# Editing a minibinder against a phage-family integrase

The target is a site-specific recombinase of the phage integrase family from Phocaeicola plebeius, possibly a single domain of it.

Target sequence: MYHLDPDHKERGFLTEDEIQALSAIKLDNPNFALARDLFLFGCWTGISFTDIKNLTTDNIVEMNGASWIVSKRQKTGVSFQIKLMDIPMQIIKRHEAFRTDKRLFNIGSLDMVNRRIKKIAKRCGIEKPISFHSGRHITLSYSLKTRDLQRLSA

The starting binder, 63 residues long: SIKRFLVEKIWVLANFEEELEDAYEKYKKNKKNKSIAKLLKKLLKIIKKIIRKSEKLLMKVNQ

Predicted complex (target, then binder):
Amino acid sequence: MYHLDPDHKERGFLTEDEIQALSAIKLDNPNFALARDLFLFGCWTGISFTDIKNLTTDNIVEMNGASWIVSKRQKTGVSFQIKLMDIPMQIIKRHEAFRTDKRLFNIGSLDMVNRRIKKIAKRCGIEKPISFHSGRHITLSYSLKTRDLQRLSA
Amino acid sequence: SIKRFLVEKIWVLANFEEELEDAYEKYKKNKKNKSIAKLLKKLLKIIKKIIRKSEKLLMKVNQ
Repeated sequence: MYHLDPDHKERGFLTEDEIQALSAIKLDNPNFALARDLFLFGCWTGISFTDIKNLTTDNIVEMNGASWIVSKRQKTGVSFQIKLMDIPMQIIKRHEAFRTDKRLFNIGSLDMVNRRIKKIAKRCGIEKPISFHSGRHITLSYSLKTRDLQRLSA
Repeated sequence: SIKRFLVEKIWVLANFEEELEDAYEKYKKNKKNKSIAKLLKKLLKIIKKIIRKSEKLLMKVNQ
């Protein structure tokens, strides 16, 4: 079960303008496009890198008129359900053509993804330290305004 | 399969382009390496074009 830490005292998170710049930047290299999209996917869903890496098409379930991620955390074995909002669903669809197995994303190492995120952020004029993990904190602040919070808090 | 082959080759090209971009950024900082930086820039343009065309083909294969 994914749990948010409301007492986290340091929030080096991005502004809405910075998130928009990351979303809009043209990335011709598919490694960089994937890294940017994985960062945003983590921002919107709150799912850890390891659990995103393990997501397959079997984890996408249609219920209640919407698409959901239904899976278990690798670290704890605890089940989780996350409603797929428009942006995460668009990201899944955008990488569909690159699938060679059931996994949603063809992900290498976290170290390489973080290197690419840092380069992309620098190109967007973001001077803050940024990594995949820091995106989770940004999303939790942002998504409390725009998402169905009942599913996230479970 | 043709899809798997194409995906694998696109990732090889993407990794190569990424390495070339890193090399270009390193060499362009030093004026003594101007000719090497120019060659890397030309090669980067070619690799980026091949990647774009390969992705377009991948999209058609997935239809």

The target's site includes a nonpolar patch at Pro30 and Phe98, polar residues such as Asn29 and Asn31, and a basic group comprising Arg115, Arg116 and Lys119. The binder meets it with two helices. Each design is compared with the reference, the best design so far, initially the starting binder. Every structure and outcome here is computed, and none has been measured.

## E18Q

Binder Glu18, in the first helix, hydrogen-bonds to target Asn31, rests against Phe32 and forms a salt bridge with Arg116. With glutamine here, predicted affinity is far lower. No reliable pose emerges. Glutamine keeps the size but lacks the charge, suggesting that the salt bridge matters.

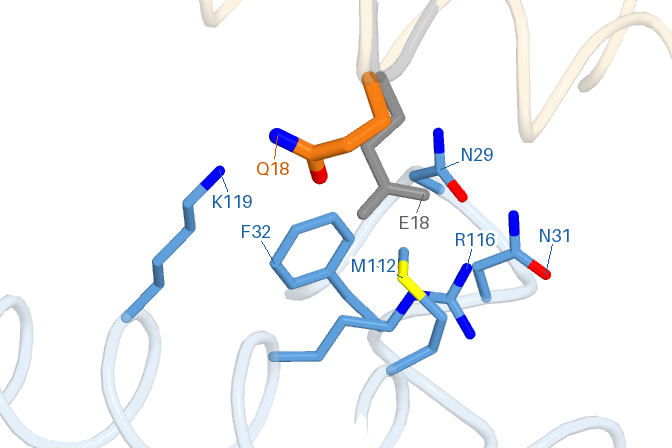
E18Q overlaid on the reference pose near target Asn31, Phe32 and Arg116, with the old side chain gray, the new orange and target residues blue. The close-ups each come from a single predicted structure, whose polar contacts are dashed; the text follows the consensus of the predictions, so the two can differ.

## E18Y

Tyrosine replaces the same glutamate, the partner of target Arg116. The design comes out far behind in the prediction and cannot be placed confidently. Aromatic contact with target Phe32 apparently cannot substitute for the charge.

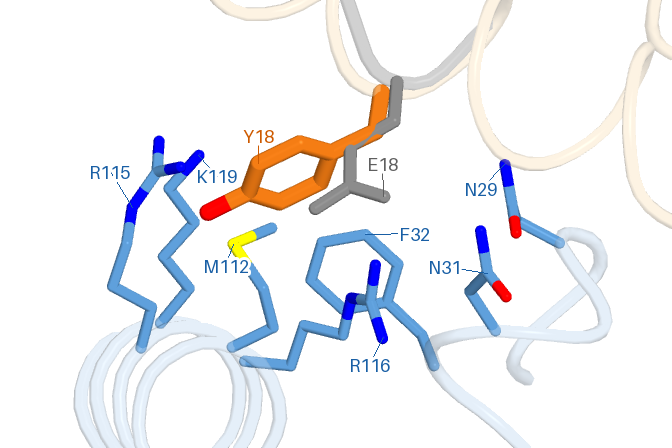
E18Y overlaid on the reference pose near target Phe32 and Arg116.

## I10V

Binder Ile10, which lies against target Phe98, is shortened to valine. Predicted affinity is about the same, so the reference stays. Valine still reaches the ring, which may explain the tolerance, although binder Lys3 and Asn62 lose their hydrogen bonds to the target backbone.

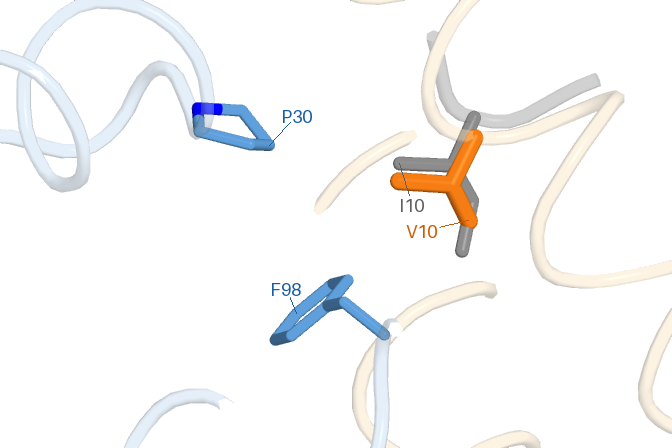
I10V with target Pro30 and Phe98.

## E18R

Arginine reverses the charge that binder Glu18 presents to target Arg116. By the model, binding is far less likely. There is no dependable pose, plausibly because the basic patch repels another positive charge.

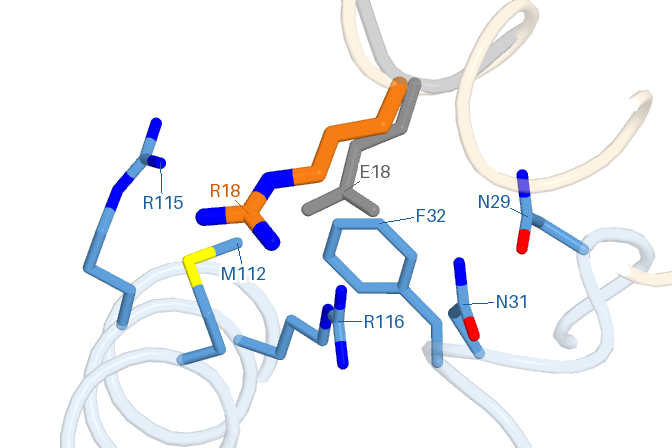
E18R overlaid on the reference pose near target Arg115 and Arg116.

## K3E and R52K

Binder Lys3 hydrogen-bonds to the backbone of target Arg99, while Arg52, in the binder's second helix, has no stable partner. Changing them to glutamate and lysine leaves predicted affinity essentially level, and neither edit is kept. Glu3 makes no lasting contact, while Lys52 pairs with target Asp28 but approaches the like-charged Lys26. Gains and losses may cancel.

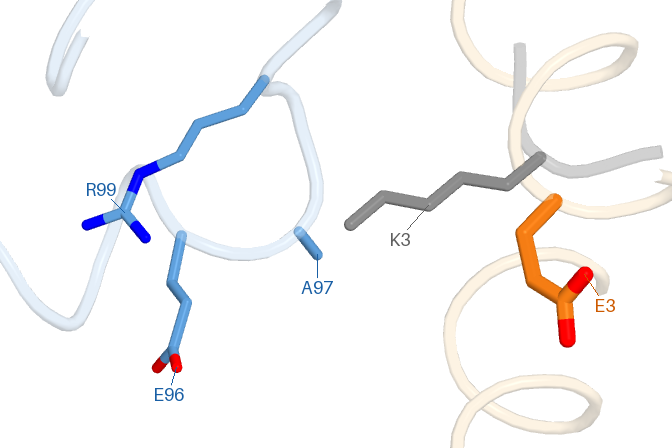
K3E with target Glu96, Ala97 and Arg99.

## K3E and N62M

K3E again replaces the partner of target Arg99, and methionine replaces binder Asn62, which touches target Ala97 and hydrogen-bonds to its backbone. The pair falls far behind in the prediction, with no trustworthy pose. Both hydrogen bonds were also absent in the level designs, so their loss alone is a poor explanation.

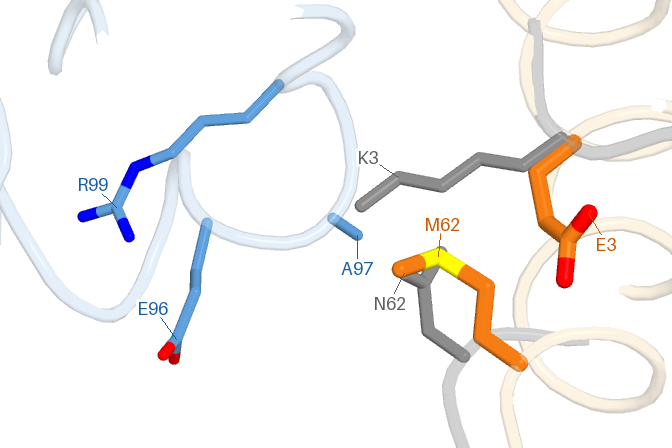
N62M and K3E overlaid on the reference pose near target Ala97 and Arg99.

## E18R and L58E

Binder Glu18, facing target Arg116, becomes arginine, and binder Leu58, against target Ala97 and Phe98, becomes glutamate. Predicted affinity is lower. The binder docks differently: Arg18 pairs with target Asp101 and contacts Asn106 and Ile107, while Glu58 only grazes Asn29. The new charges probably suit the original site poorly.

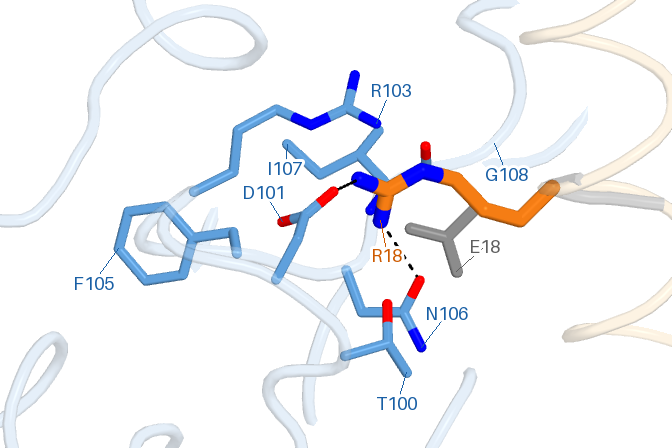
E18R near target Asp101, Asn106 and Ile107, with the old binder overlaid on the new pose.

## A14V

Binder Ala14 sits against target Pro30, and its backbone hydrogen-bonds to Asn29. Valine makes binding far less likely, by the model. No convincing pose remains, perhaps because such a close approach leaves no room for a branched side chain.

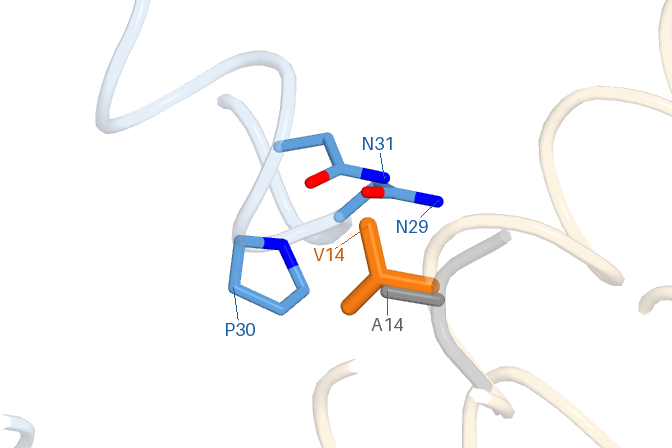
A14V overlaid on the reference pose near target Asn29, Pro30 and Asn31.

## A14I and E18Y

Isoleucine replaces binder Ala14, beside target Pro30, and tyrosine replaces the salt-bridging Glu18. This design trails far behind in the prediction. Its pose is unresolved, as with E18Y alone, so isoleucine's contribution cannot be read.

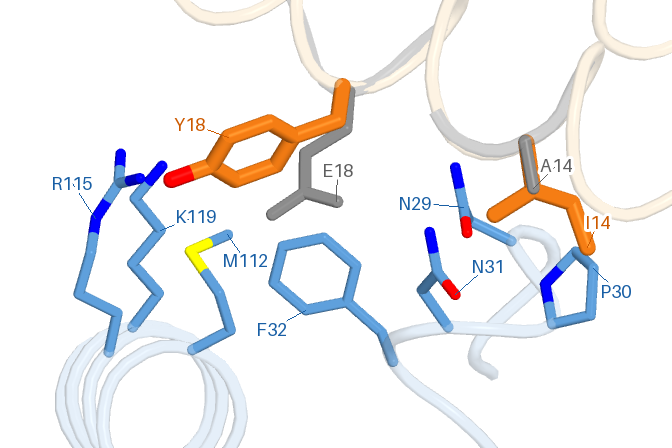
E18Y and A14I overlaid on the reference pose near target Pro30 and Phe32.

## A14S and M59E

Binder Ala14, on target Pro30, becomes serine, and binder Met59, on target Ala97, becomes glutamate. Predicted affinity drops. Ser14 keeps the backbone hydrogen bond but leaves Pro30, Glu59 finds no steady partner, and binder Trp11 loses target Pro30 and Phe98. Either polar substitution could be loosening the nonpolar interface.

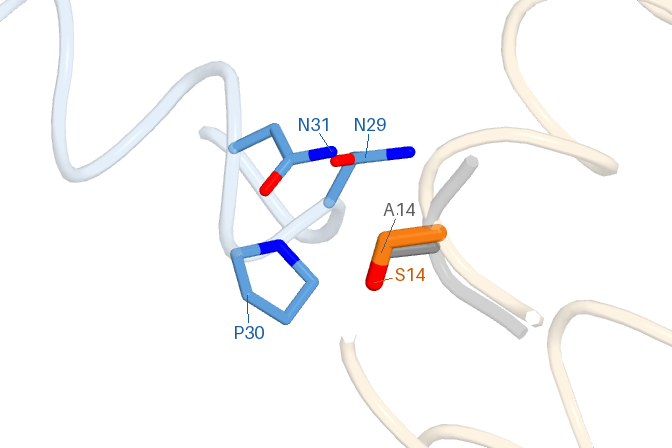
A14S with target Asn29, Pro30 and Asn31.

## W11T and L58D

Binder Trp11 spans target Pro30, Asn31, Phe98 and Asn106, while binder Leu58 covers Ala97 and Phe98. With threonine and aspartate in their places, the design is far less likely to bind, by the model. It has no reliable placement, probably because these small polar residues together strip away much hydrophobic surface.

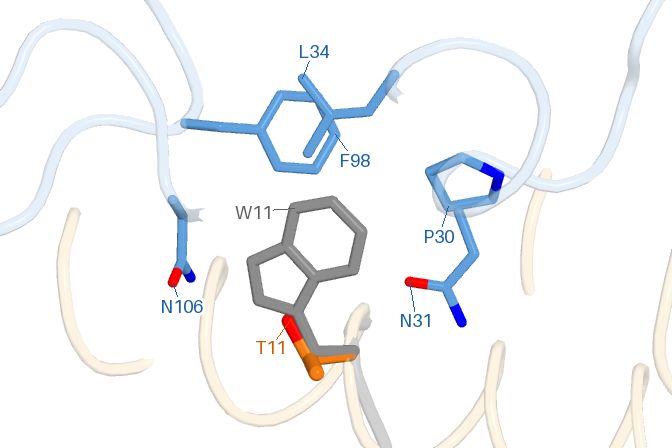
W11T overlaid on the reference pose near target Pro30, Phe98 and Asn106.

## K3E and R52H

Binder Lys3, bonded to the backbone of target Arg99, becomes glutamate, and the unpartnered binder Arg52 becomes histidine. Predicted affinity is much lower, and no confident pose is found. K3E was tolerated alongside Lys52, so position 52 may need a positive charge, at least when Glu3 is present.

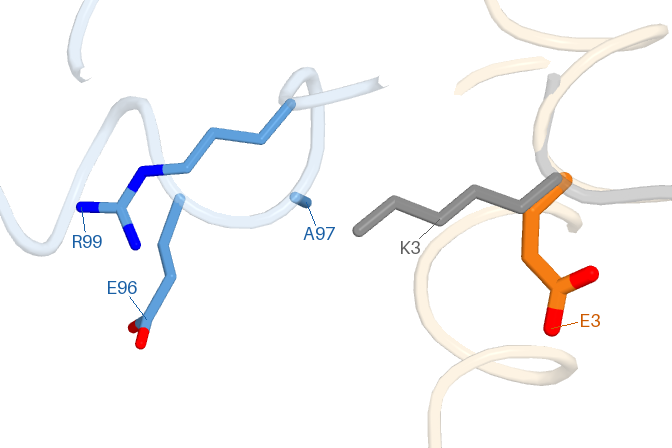
K3E overlaid on the reference pose near target Glu96, Ala97 and Arg99.

## K3R and A14M

Arginine replaces binder Lys3, by target Arg99, and methionine replaces binder Ala14, on target Pro30. The result comes out far behind in the prediction. In an altered pose, Arg3 has no stable contact and Met14 lies against target Lys119. Crowding at position 14 would fit, though the edits are not separated.

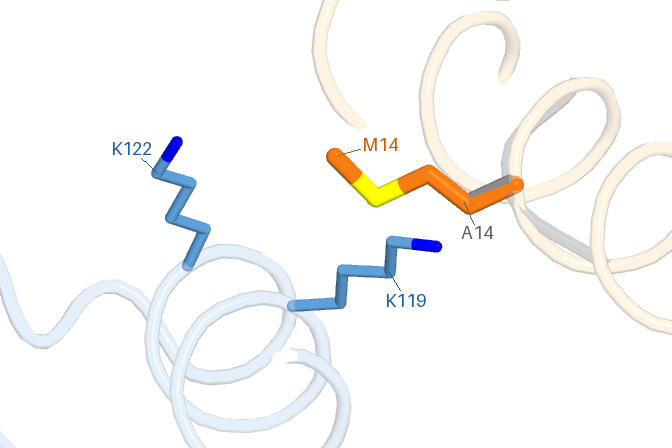
A14M near target Lys119 and Lys122, with the old binder overlaid on the new pose.

## E21D

Binder Glu21, in the first helix, has no persistent target contact and is shortened to aspartate. Predicted affinity is higher, and this design becomes the reference. Asp21 also lacks a partner, so the contacts do not explain the gain.

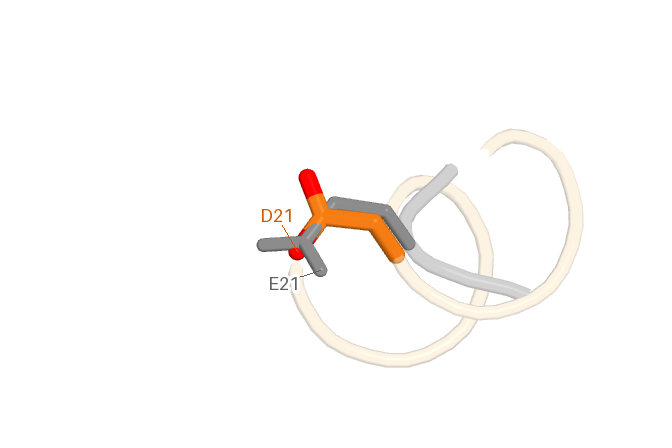
E21D, with no target residue close enough to draw.

## N15D and E18D

Aspartate replaces both binder Asn15, hydrogen-bonded to target Asn31, and binder Glu18, which contacts Asn31, Phe32 and Arg116. By the model, binding is less likely. Asp15 keeps its hydrogen bond and pairs with Arg116, while Asp18 stays on Phe32 and pairs with Arg115 and Lys119 but loses Asn31. Added salt bridges are not enough, and glutamate's reach may matter.

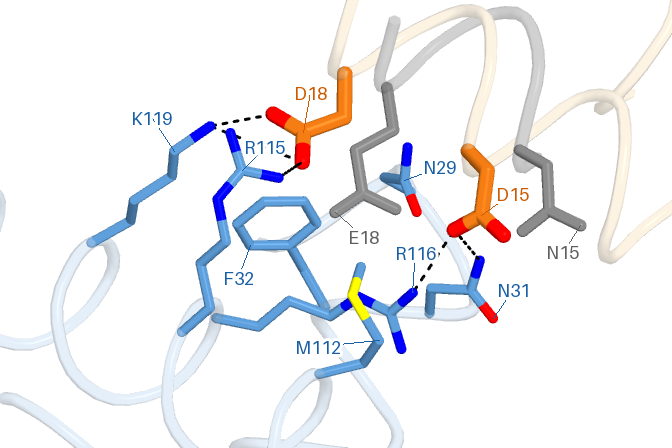
E18D and N15D with target Asn31, Arg115, Arg116 and Lys119.

## L44I and N62H

Binder Leu44, without a regular target contact, becomes isoleucine, and binder Asn62, bonded to the backbone of target Ala97, becomes histidine. The design comes out ahead in the prediction, and both edits join E21D in the reference. Ile44 remains unengaged, while His62 gives up the hydrogen bond and lies against target Glu96 and Ala97. Binder Lys3 now also touches Ala97, and binder Lys48 pairs with target Asp28. Broader contact may help, but neither edit is isolated.

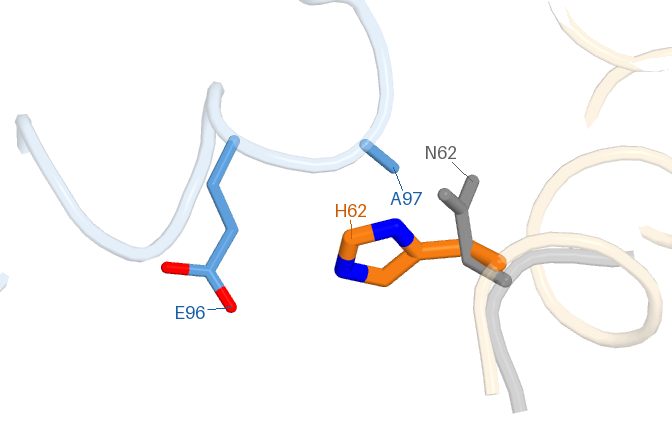
N62H with target Glu96 and Ala97.

## E17A and K48H

Binder Glu17, against target Asn29, becomes alanine, and binder Lys48, paired with target Asp28, becomes histidine. Predicted affinity rises, and both edits are carried forward. Ala17 only brushes Asn29, and His48 rests on Asp28 without a salt bridge. Removing an acid near Asp28 might help, but the contacts offer no clear explanation.

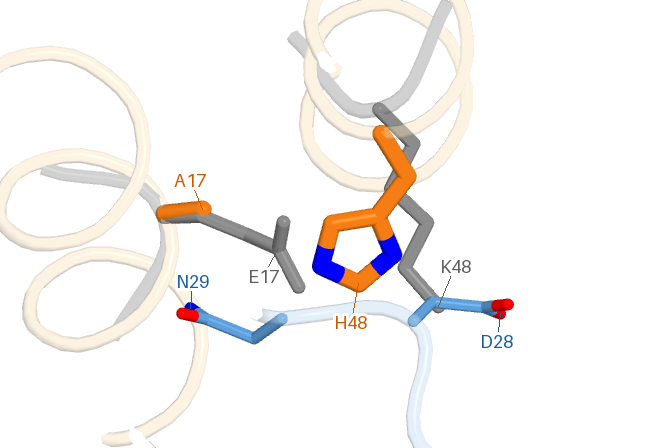
K48H and E17A with target Asp28 and Asn29.

## R4H and E55D

Binder Arg4 touches target Thr100 and hydrogen-bonds to its backbone, while binder Glu55 leans on target Phe98. With histidine and aspartate respectively, the design falls behind in the prediction. His4 keeps the contact without the hydrogen bond, and Asp55 scarcely reaches Phe98. One or both may be too short.

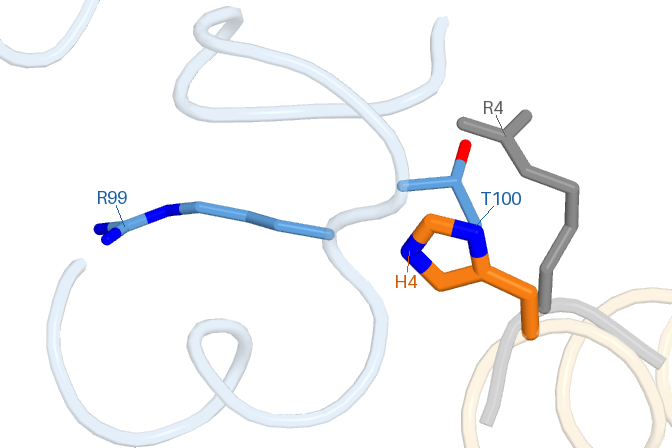
R4H with target Arg99 and Thr100.

## The final design

The best design carries E17A, E21D, L44I, K48H and N62H. It comes out far ahead of the start in the prediction, with a confidently modelled interface.

Final sequence: SIKRFLVEKIWVLANFAEELDDAYEKYKKNKKNKSIAKLLKKLIKIIHKIIRKSEKLLMKVHQ

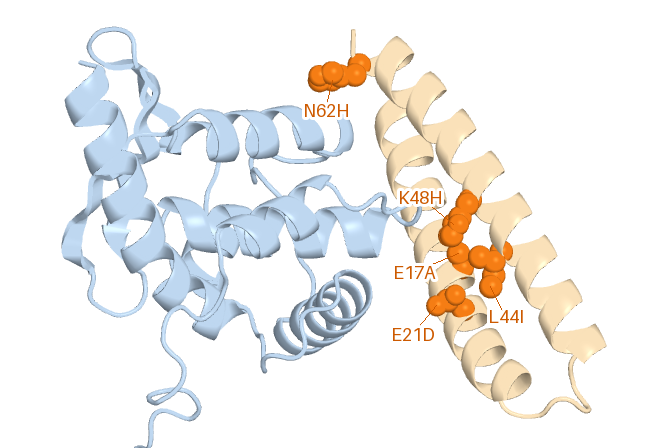
The final complex, with the target pale blue, the binder pale orange and side chains changed from the start as orange spheres.

## What this target wants

The predictions favor glutamate at binder position 18, facing target Asn31, Phe32, Arg115 and Arg116, with binder Asn15 and Asp22 alongside. They favor alanine at position 14, close to target Pro30. Around target Pro30, Ala97 and Phe98, they favor a hydrophobic face built from binder Val7, Trp11, Ile51, Leu58, Met59 and isoleucine or valine at position 10.

At the edges, the favored design has Arg4 reaching target Thr100, Glu55 reaching Phe98, His48 and Arg52 beside Asp28, and His62 on Glu96 and Ala97. Evidence for these and for the hydrophobic face comes largely from paired edits or contacts alone. The predictions argue against removing or reversing the charge at position 18, enlarging position 14, or placing acids on the hydrophobic face.